Designing a nanobody against a DUF2505 protein

The target is a DUF2505 domain-containing protein from the Nocardiaceae, and the sequence used here may be one domain of it. The site is a surface formed by helices, strands and their connecting loops. The binder is a nanobody of 114 residues, with three variable loops called CDR1, CDR2 and CDR3.

Target sequence: MPRPIAHSASVPASVDKVHAALVSEQYWKDRVADIGGPGAELVSITAINGTISVVISQSIPEDELPAAVTAFKKGPLVIERSESWGPFGGNRAEGKFGATVEGAPASISGTTLLEGDATSSTLSLSGTTEVKIPLFGSKIESMISEQVLALIDNEHEYTGNWIDKNL

Starting nanobody: QVQLVETGGGLVQPGGSLRLSCTASGFFVIFHNVTWYRQAPGKQRELVAVIRGISGSTNYTDSVRGRFTISRDNTKNMVYLQMNSLKPEDTAVYYCNVSGRDSWGQGTQVTVSS

Folding the sequences together gives this model.
């Protein structure tokens, strides 16, 4: 049974600046380079009319993986992530996110929400994590969800810092 | 249950070296920003060094840059702080923690004294 995942974080920047960053090709290039890790790659990016659609690949070499992962996944851990954001209006924008693991029956999907005012913003997400491994899926889903939330926190912190430097 | 346990502190002379260890359980260090902090008596806890999650990039407070090195072993789930050229002002209890966590371990005492 898929495990629900939910997260909310504040960014100390105006909501229009956060949306401007999220739909910027340069933001995604910079984010991948700065915090994506050595195997990170911007696979595709399409920015049209105040919207964005992004696919990113992140890779962790097998010799850097915890034993809990290598017990059922050989080779590097390759995560393909997608994120999209719709147009800004009414101090609000909506989006989608997803992630899959190459060669493993694990996926994350859901929706995102940006809302706020002229001084601060809230980035929220809601979705599910699913690992299709009999008998152990829910325990592993819990562990993956916790690690993904840590990554999302780091990315939200990066967003604030990027805005300060570029907008 | 997230836990981080600090070890490796001790008494050293100025100019000496120590290596601190941070043993993590309940999470995997490769996915988290892990930070060493220190707190001298009567002072606020201050950031010393950070190692960022997947990227592994590091940063240091100015007073330790060039003398301290943060590193990790992701397979053993450990983070280290190599402290060289120690000075009396490095005397403190040292803690490791992850971003956003309000709980602190016991820390490990480092005392630099002649």
């Amino acid at each position: 049974m898929p495990r629900p995942i939910a997260h909310s974080a504040s960014v100390p920047a105006s909501v229009d600046k956060v949306h401007a960053a999220l739909v910027s090709e340069q933001y995604w290039k910079d984010r991948v380079a700065d915090i994506g890790g050595p195997g990170a790659e911007l696979v595709s990016i399409t920015a049209i009319n105040g919207t964005i659609s992004v696919v990113i690949s992140q890779s962790i070499p097998e010799d850097e993986l915890p034993a809990a992962v290598t017990a059922f996944k050989k080779g590097p851990l390759v995560i393909e992530r997608s994120e999209s954001w719709g147009p800004f209006g009414g101090n609000r924008a909506e989006g989608k996110f997803g992630a899959t693991v190459e060669g493993a029956p694990a996926s994350i999907s859901g929706t995102t929400l940006l809302e706020g005012d002229a001084t601060s913003s809230t980035l929220s997400l809601s979705g599910t994590t699913e690992v299709k491994i009999p008998l152990f899926g829910s325990k592993i889903e819990s562990m993956i969800s916790e690690q993904v939330l840590a990554l999302i926190d780091n990315e939200h912190e990066y967003t604030g810092n990027w805005i300060d430097k570029n907008l | 249950q997230v836990q981080l346990v600090e070890t490796g502190g001790g008494l050293v002379q100025p100019g000496g070296s120590l290596r601190l260890s941070c043993t993590a359980s309940g999470f995997f260090v490769i996915f988290h920003n892990v930070t060493w902090y220190r707190q001298a008596p009567g002072k606020q806890r201050e950031l010393v060094a950070v190692i960022r999650g997947i990227s592994g990039s590091t940063n240091y407070t100015d007073s330790v840059r060039g003398r301290f090195t943060i590193s990790r072993d992701n397979t053993k789930n450990m983070v280290y702080l190599q402290m060289n050229s120690l000075k009396p002002e490095d005397t403190a209890v040292y803690y490791c923690n992850v971003s956003g966590r309000d709980s602190w371990g016991q820390g490990t005492q480092v005392t630099v004294s002649s």

All structures and binding changes described here are computational predictions, not experimental observations. Residues are numbered sequentially along each chain, without an antibody numbering scheme.

In the starting complex, the nanobody's CDR1 lays Phe28 against target Pro66, Ala68, Met143 and Gln147, Ile30 against target Ile60 and Glu64, and Phe31 against target Ile60, Gln147 and Leu151. In CDR2, Ile54 meets target Ile60 and Leu151, and Ser55 meets target Ile35. Hydrogen bonds join the binder's His32 and Phe28 backbone to target Gln147, its Asn33 and Arg52 to target Asn154, and its framework Asn74 to target Glu64. Each step mutates the nanobody and compares the result with the parent sequence, meaning the best design up to that point.

Step 1. The prediction for I30V/F31S/I54E is a setback. All three original side chains rest on target Ile60, and Phe31 and Ile54 also cover target Leu151. Valine shortens the first, serine removes the ring of the second, and glutamate brings a charge to a nonpolar surface. The variant has no reliable pose, plausibly because this hydrophobic cluster is disrupted. The parent is kept.

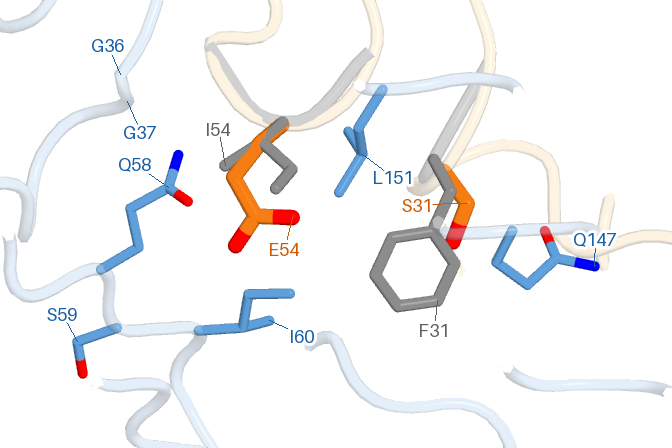
F31S and I54E, laid onto the parent's pose near target Ile60, Gln147 and Leu151, with old side chains gray, new ones orange and target residues blue. Only one of the repeated predictions is pictured each time, with dashes for its possible hydrogen bonds; the text goes by what most predictions agree on, which may be fewer bonds.

Step 2. On a first reading of the model, F28N/I30Y/R52Q seems to hurt binding. Asparagine gives up the broad ring that Phe28 lays on target Pro66, Ala68 and Met143. Tyrosine adds bulk beside target Ile60, and glutamine shortens and neutralizes the residue that bonds to target Asn154. The complex cannot be placed with confidence, and any of the three could be responsible. None is retained.

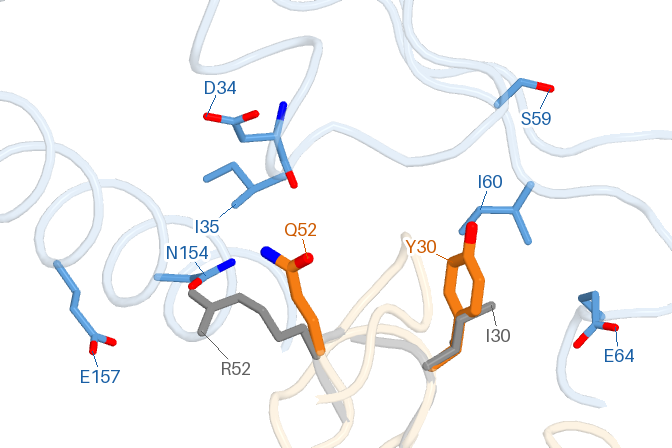
R52Q and I30Y, laid onto the parent's pose near target Ile60, Glu64, Asn154 and Glu157.

Step 3. N33R/S99K can be called a winner for predicted binding, by a wide margin. In CDR1, Arg33 trades the asparagine's hydrogen bond to target Asn154 for salt bridges with target Asp153 and Glu157, and also lies against Glu157. In CDR3, where Ser99 has no steady contact, Lys99 pairs with target Asp153. Long, positive side chains suit these acids, which sit about one helical turn apart, and this probably outweighs the lost contact between binder Ile30 and target Glu64. Both mutations enter the parent sequence.

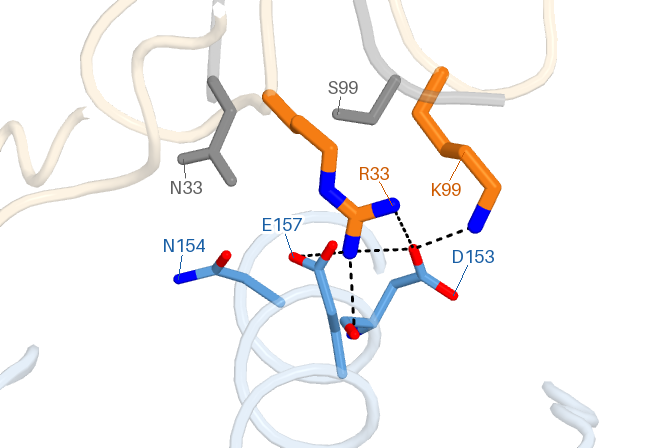
N33R and S99K with target Asp153, Asn154 and Glu157.

Step 4. If F31L/I54L is engineered into this binder, the target is expected to find it a much looser partner. Both positions stay hydrophobic, yet no dependable pose emerges. Leucine lacks the flat face of phenylalanine and branches farther from the backbone than isoleucine. The surface around target Ile60 and Leu151 may therefore select for shape as well as nonpolar character. The parent stands.

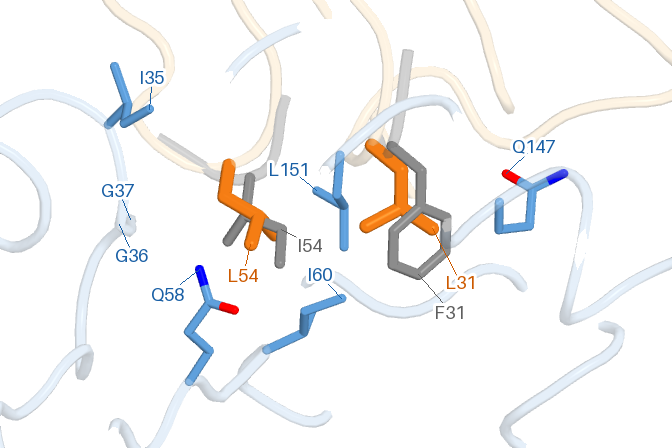
I54L and F31L beside target Ile60, Gln147 and Leu151.

Step 5. The computed consequence of F31I/R33K/S55I for complex formation is a large loss. Isoleucine removes the ring at binder position 31, lysine replaces the arginine spanning target Asp153 and Glu157, and a bulkier residue displaces the small serine beside target Ile35. With the binding arrangement uncertain, these effects cannot be separated, and all three mutations are dropped.

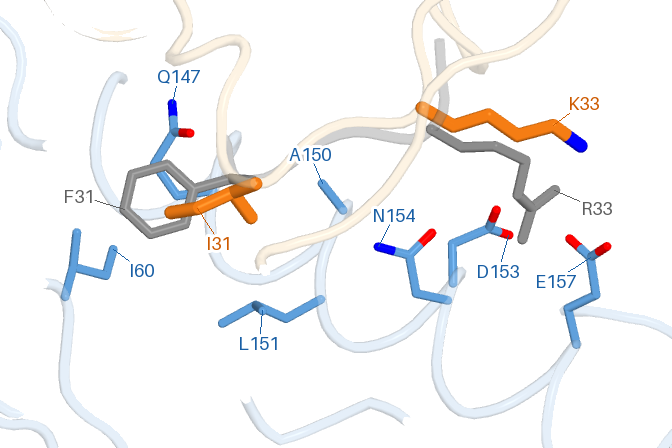
F31I and R33K near target Ile60, Leu151, Asp153 and Glu157.

Step 6. Against the parent sequence, the I30L/R52K variant wins on predicted affinity. Leu30 rests on target Ile60, as the isoleucine does. In the parent, binder Arg52 now forms a salt bridge with target Glu157, and Lys52 preserves it. Binder Arg33 loses its bridge to target Asp153 and its packing on Glu157, though it still pairs with the latter. The contacts do not explain the gain. Both mutations are carried forward.

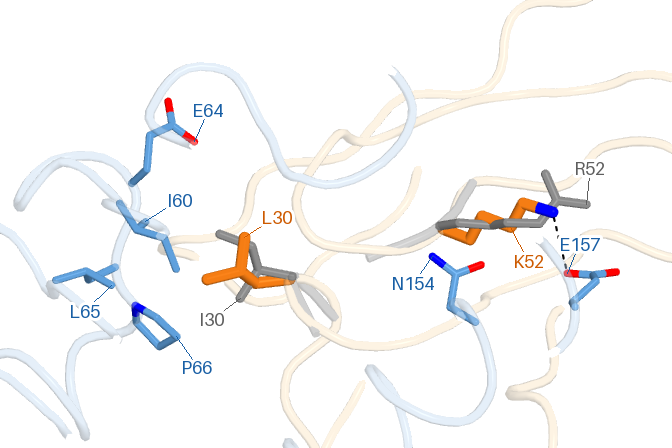
I30L and R52K with target Ile60, Pro66, Asn154 and Glu157.

Step 7. In summary, G26E/L30K is a major predicted setback. Binder Gly26 only grazes target Glu146, so a glutamate there could bring like charges together. Lysine at position 30 puts a charge where leucine covers target Ile60. Either could be costly, but the model settles on no convincing pose to show which. The parent is unchanged.

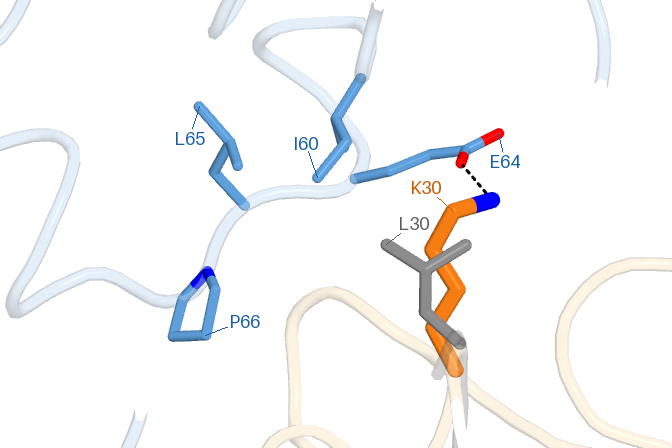
L30K near target Ile60, Glu64, Leu65 and Pro66.

Step 8. At first pass, the prediction is that I54L/G100Q hurts binding badly. Leu54 still touches target Ile60 and Leu151, and Gln100 in CDR3, like the glycine it replaces, makes no lasting contact. These contacts leave the loss unexplained. Leucine may fit less closely against the same neighbors, or the loop may miss the flexibility of glycine. The pair is discarded.

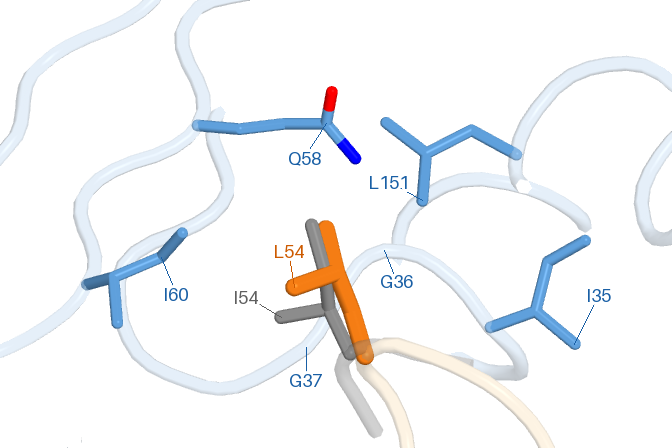
I54L among target Ile35, Gln58, Ile60 and Leu151.

Step 9. F28T/I54L counts as a heavy loser for modelled binding. Threonine is probably too small to cover the target surface from Pro66 to Met143 as Phe28 does, and the variant lacks a trustworthy pose. I54L has now accompanied a large loss with three different partner mutations, which casts suspicion on it without isolating it. The parent is retained.

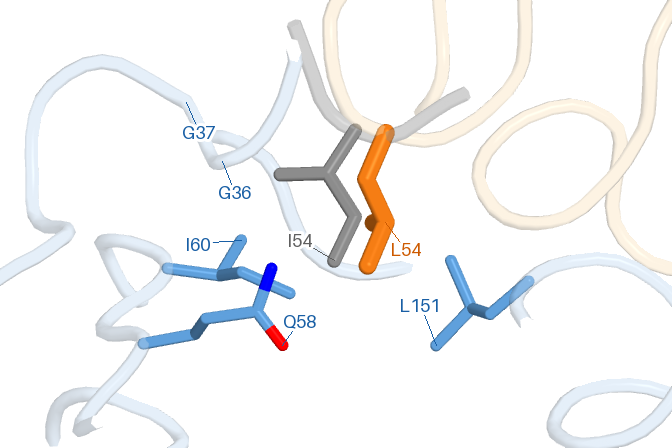
I54L, laid onto the parent's pose near target Gln58, Ile60 and Leu151.

Step 10. With V29L/H32Q/G100Q built in, the nanobody is predicted to be a tighter partner for the target. His32 bonds to target Gln147 and rests on Ala150. Gln32 keeps that hydrogen bond, packs against Gln147 instead, and adds a bond to the backbone of target Glu146. Gln100 bonds to the same backbone and lies against Glu146, while Leu29 brushes target Gln147, where valine has no steady contact. Nearby, binder Phe27 gains contact with target Glu146, Leu30 moves from target Ile60 to Pro66 and Gln147, and Phe28 stops packing on Gln147.

The flexible amide of glutamine suits such a hydrogen-bond network, though the credit belongs to the three mutations together. Gln100 is evidently acceptable in this setting, which adds to the suspicion that I54L caused the loss in step 8. All three join the parent sequence.

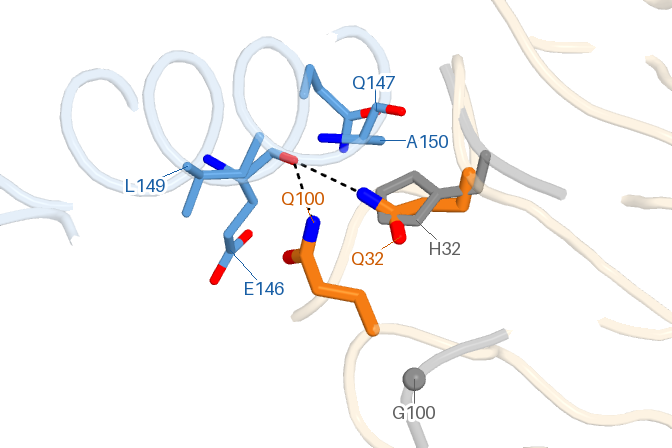
H32Q and G100Q with target Glu146, Gln147 and Ala150.

Step 11. For complex formation, F28I/Q32K brings a large predicted loss. Isoleucine is nonpolar but cannot reproduce the ring lying on target Pro66, Ala68 and Met143. Lysine can donate hydrogen bonds but cannot accept them as glutamine does, which may matter beside target Glu146 and Gln147. No firm pose is found, and the parent stays.

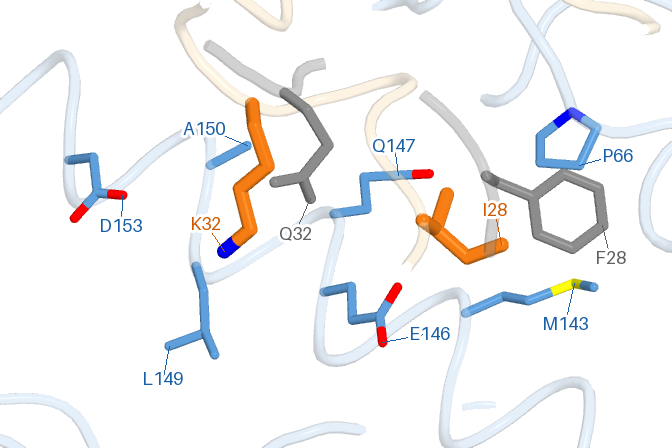
F28I and Q32K near target Pro66, Met143, Glu146 and Gln147.

Step 12. Compared with the parent, R33K/Q100K loses heavily on computed affinity. Lys33 keeps the salt bridge to target Glu157. Lys100, however, gives up the glutamine's backbone bond and packing at target Glu146 and only skims target His7 and Leu149. Position 100 is thus the likelier source of the loss, although R33K may contribute. A positive residue near an acid does not necessarily pair with it. Neither mutation is kept.

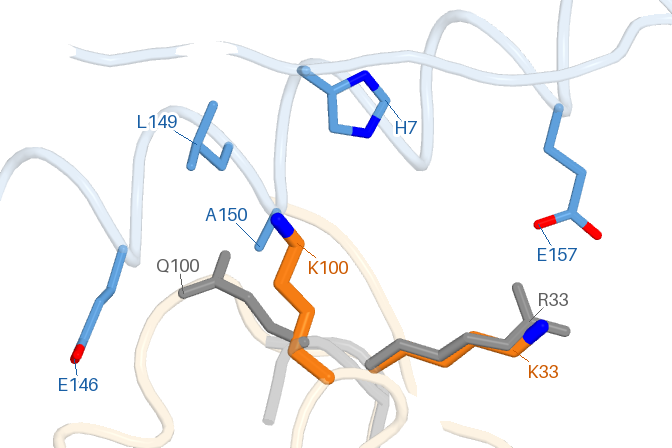
Q100K and R33K with target His7, Glu146, Leu149 and Glu157.

Step 13. The modelled result for F31P/S55D is a severe setback. In the parent, Phe31 contacts target Ile60, Ile79, Gln147 and Leu151, and its backbone bonds to Gln147. Proline removes both the aromatic ring and the backbone amide hydrogen, while aspartate places a charge beside target Ile35. The pose becomes uncertain, and the variant is set aside.

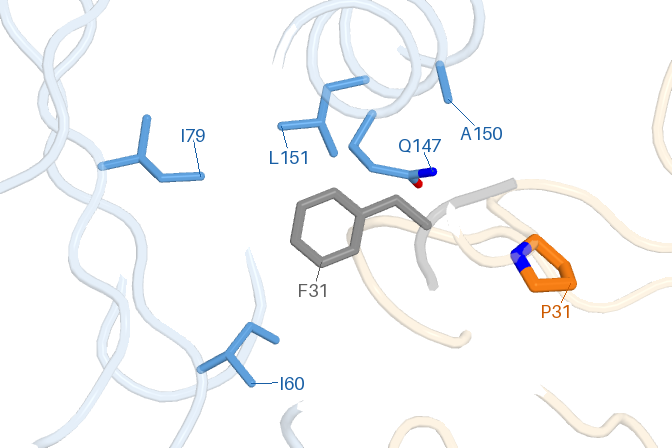
F31P, laid onto the parent's pose near target Ile60, Ile79, Gln147 and Leu151.

Step 14. Read at face value, the model suggests that F31M/G53F/I54V greatly weakens binding. Methionine replaces a rigid ring with a flexible chain, and phenylalanine adds bulk where binder Gly53 just reaches target Asn154. Valine keeps the branching of Ile54 but has less reach toward target Gly36, Gln58, Ile60 and Leu151. No credible complex results, so extra hydrophobic bulk at one position apparently fails to offset the other changes. The parent remains.

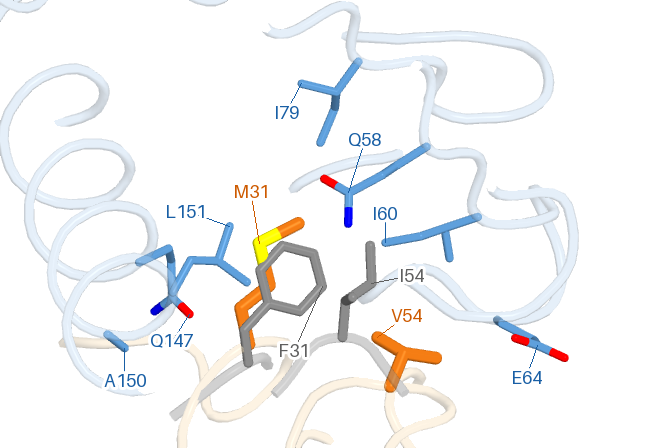
F31M and I54V near target Gln58, Ile60, Ile79 and Leu151.

Step 15. F27K/Q32H/S55M ranks as a loser for predicted binding, by a long way. Lysine removes the ring resting on target Glu146, histidine reverses part of step 10, and methionine enlarges the residue beside target Ile35. The model cannot dock the variant confidently. Earlier parents accommodate His32, so the other mutations or the combination may be at fault. None is adopted.

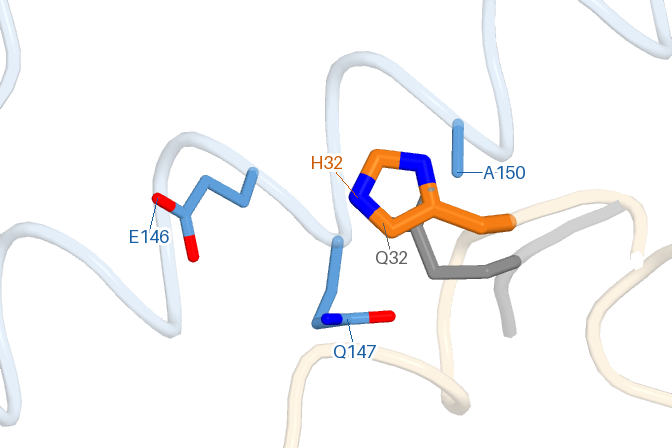
Q32H, laid onto the parent's pose near target Glu146, Gln147 and Ala150.

Step 16. Given L30F/I54M/K99R, the target is expected to hold the nanobody far more loosely. Phe30 keeps target Pro66 and exchanges Gln147 for Ile60. Met54 keeps target Gln58, Ile60 and Leu151 but loses Gly36, and Arg99 maintains the salt bridge to target Asp153 while adding packing there. Elsewhere, binder Lys52 stops packing on target Asn154, and Ser55 leaves target Ile35. These losses cluster in CDR2, suggesting that the loop sits less well, though they only partly explain so large a drop. The parent is kept.

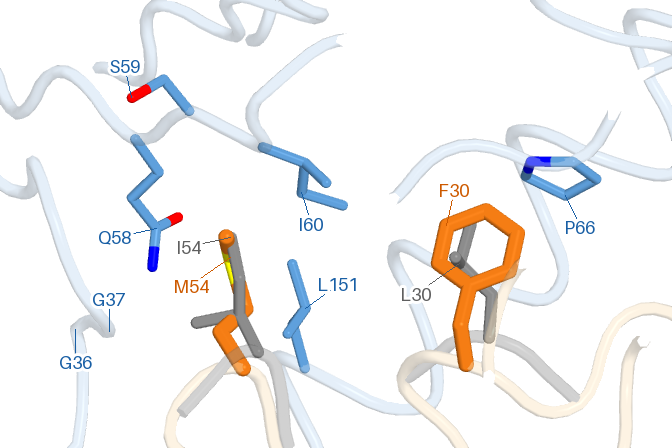
I54M and L30F with target Gly36, Gln58, Ile60, Pro66 and Leu151.

Step 17. The predicted effect of F31N/Q32R on complex formation is a steep loss. Asparagine puts a small polar group against target Ile60, Ile79 and Leu151. Arginine is longer than glutamine and, like lysine, may fit poorly into the bonds with target Glu146 and Gln147. The variant yields no secure pose and is not carried forward.

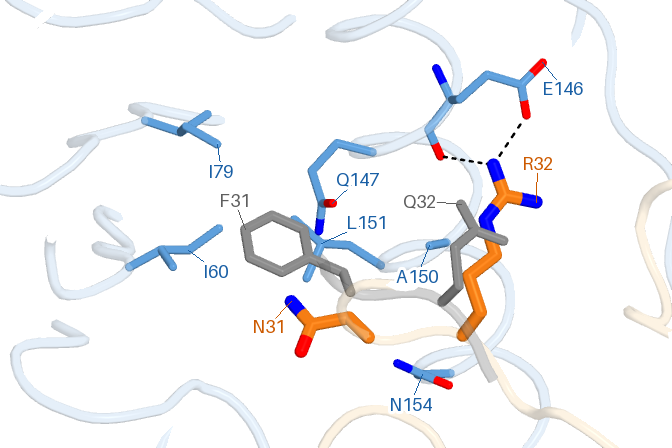
F31N and Q32R near target Ile60, Ile79, Glu146, Gln147 and Leu151.

Step 18. Set against the parent, F27L/F28E falls far behind on predicted affinity. Leucine reduces the side chain lying on target Glu146, and glutamate brings a charge to the nonpolar patch of target Pro66, Ala68 and Met143. Losing both neighboring rings probably undermines this end of CDR1, and the pose is left unresolved. The parent stands.

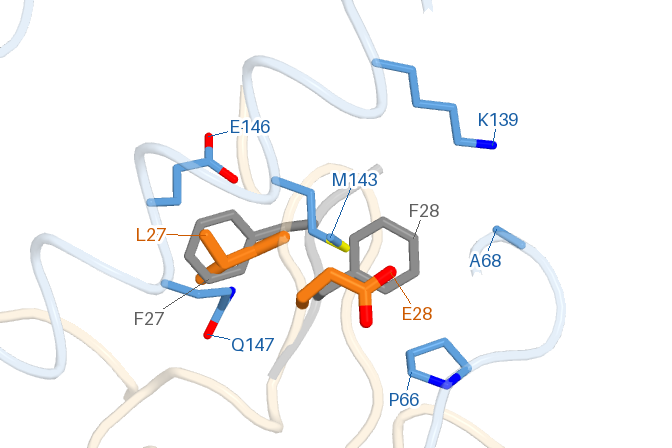
F28E and F27L, laid onto the parent's pose near target Pro66, Ala68, Met143 and Glu146.

The best design overall is the one from step 10, which carries V29L/I30L/H32Q/N33R/R52K/S99K/G100Q. It is predicted to bind far better than the starting nanobody, and its interface is modelled with confidence.

Final nanobody: QVQLVETGGGLVQPGGSLRLSCTASGFFLLFQRVTWYRQAPGKQRELVAVIKGISGSTNYTDSVRGRFTISRDNTKNMVYLQMNSLKPEDTAVYYCNVKQRDSWGQGTQVTVSS

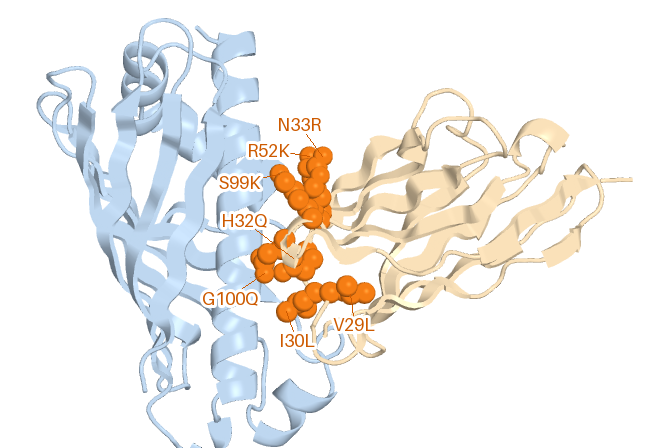
The whole final complex, with the target pale blue, the binder pale orange and side chains that differ from the start as orange spheres.

For this target, the predictions favor a closely shaped hydrophobic core with polar partners around it. The binder's core is aromatic Phe28 on target Pro66, Ala68 and Met143, aromatic Phe31 on target Ile60, Ile79 and Leu151, and Ile54 alongside on Ile60 and Leu151. Leucine serves at position 30, and a small serine at 55 meets target Ile35. Around target Glu146 and Gln147, the favored binder has neutral, hydrogen-bonding glutamines at 32 and 100, supported by the ring of Phe27 and a salt bridge from Arg101 to Glu146. Target Asp153 and Glu157 call for long, positive side chains, supplied by the binder's Lys99 for the former and Arg33 and Lys52 for the latter.

The predictions argue against shrinking the core residues, charging them or making them polar, and even against similar hydrophobic replacements at 28, 31 and 54. They also discourage positive residues at 32 and 100 and larger or acidic ones at 55. Because every step combines mutations, these preferences are inferences, strongest where the same position recurs with different partners.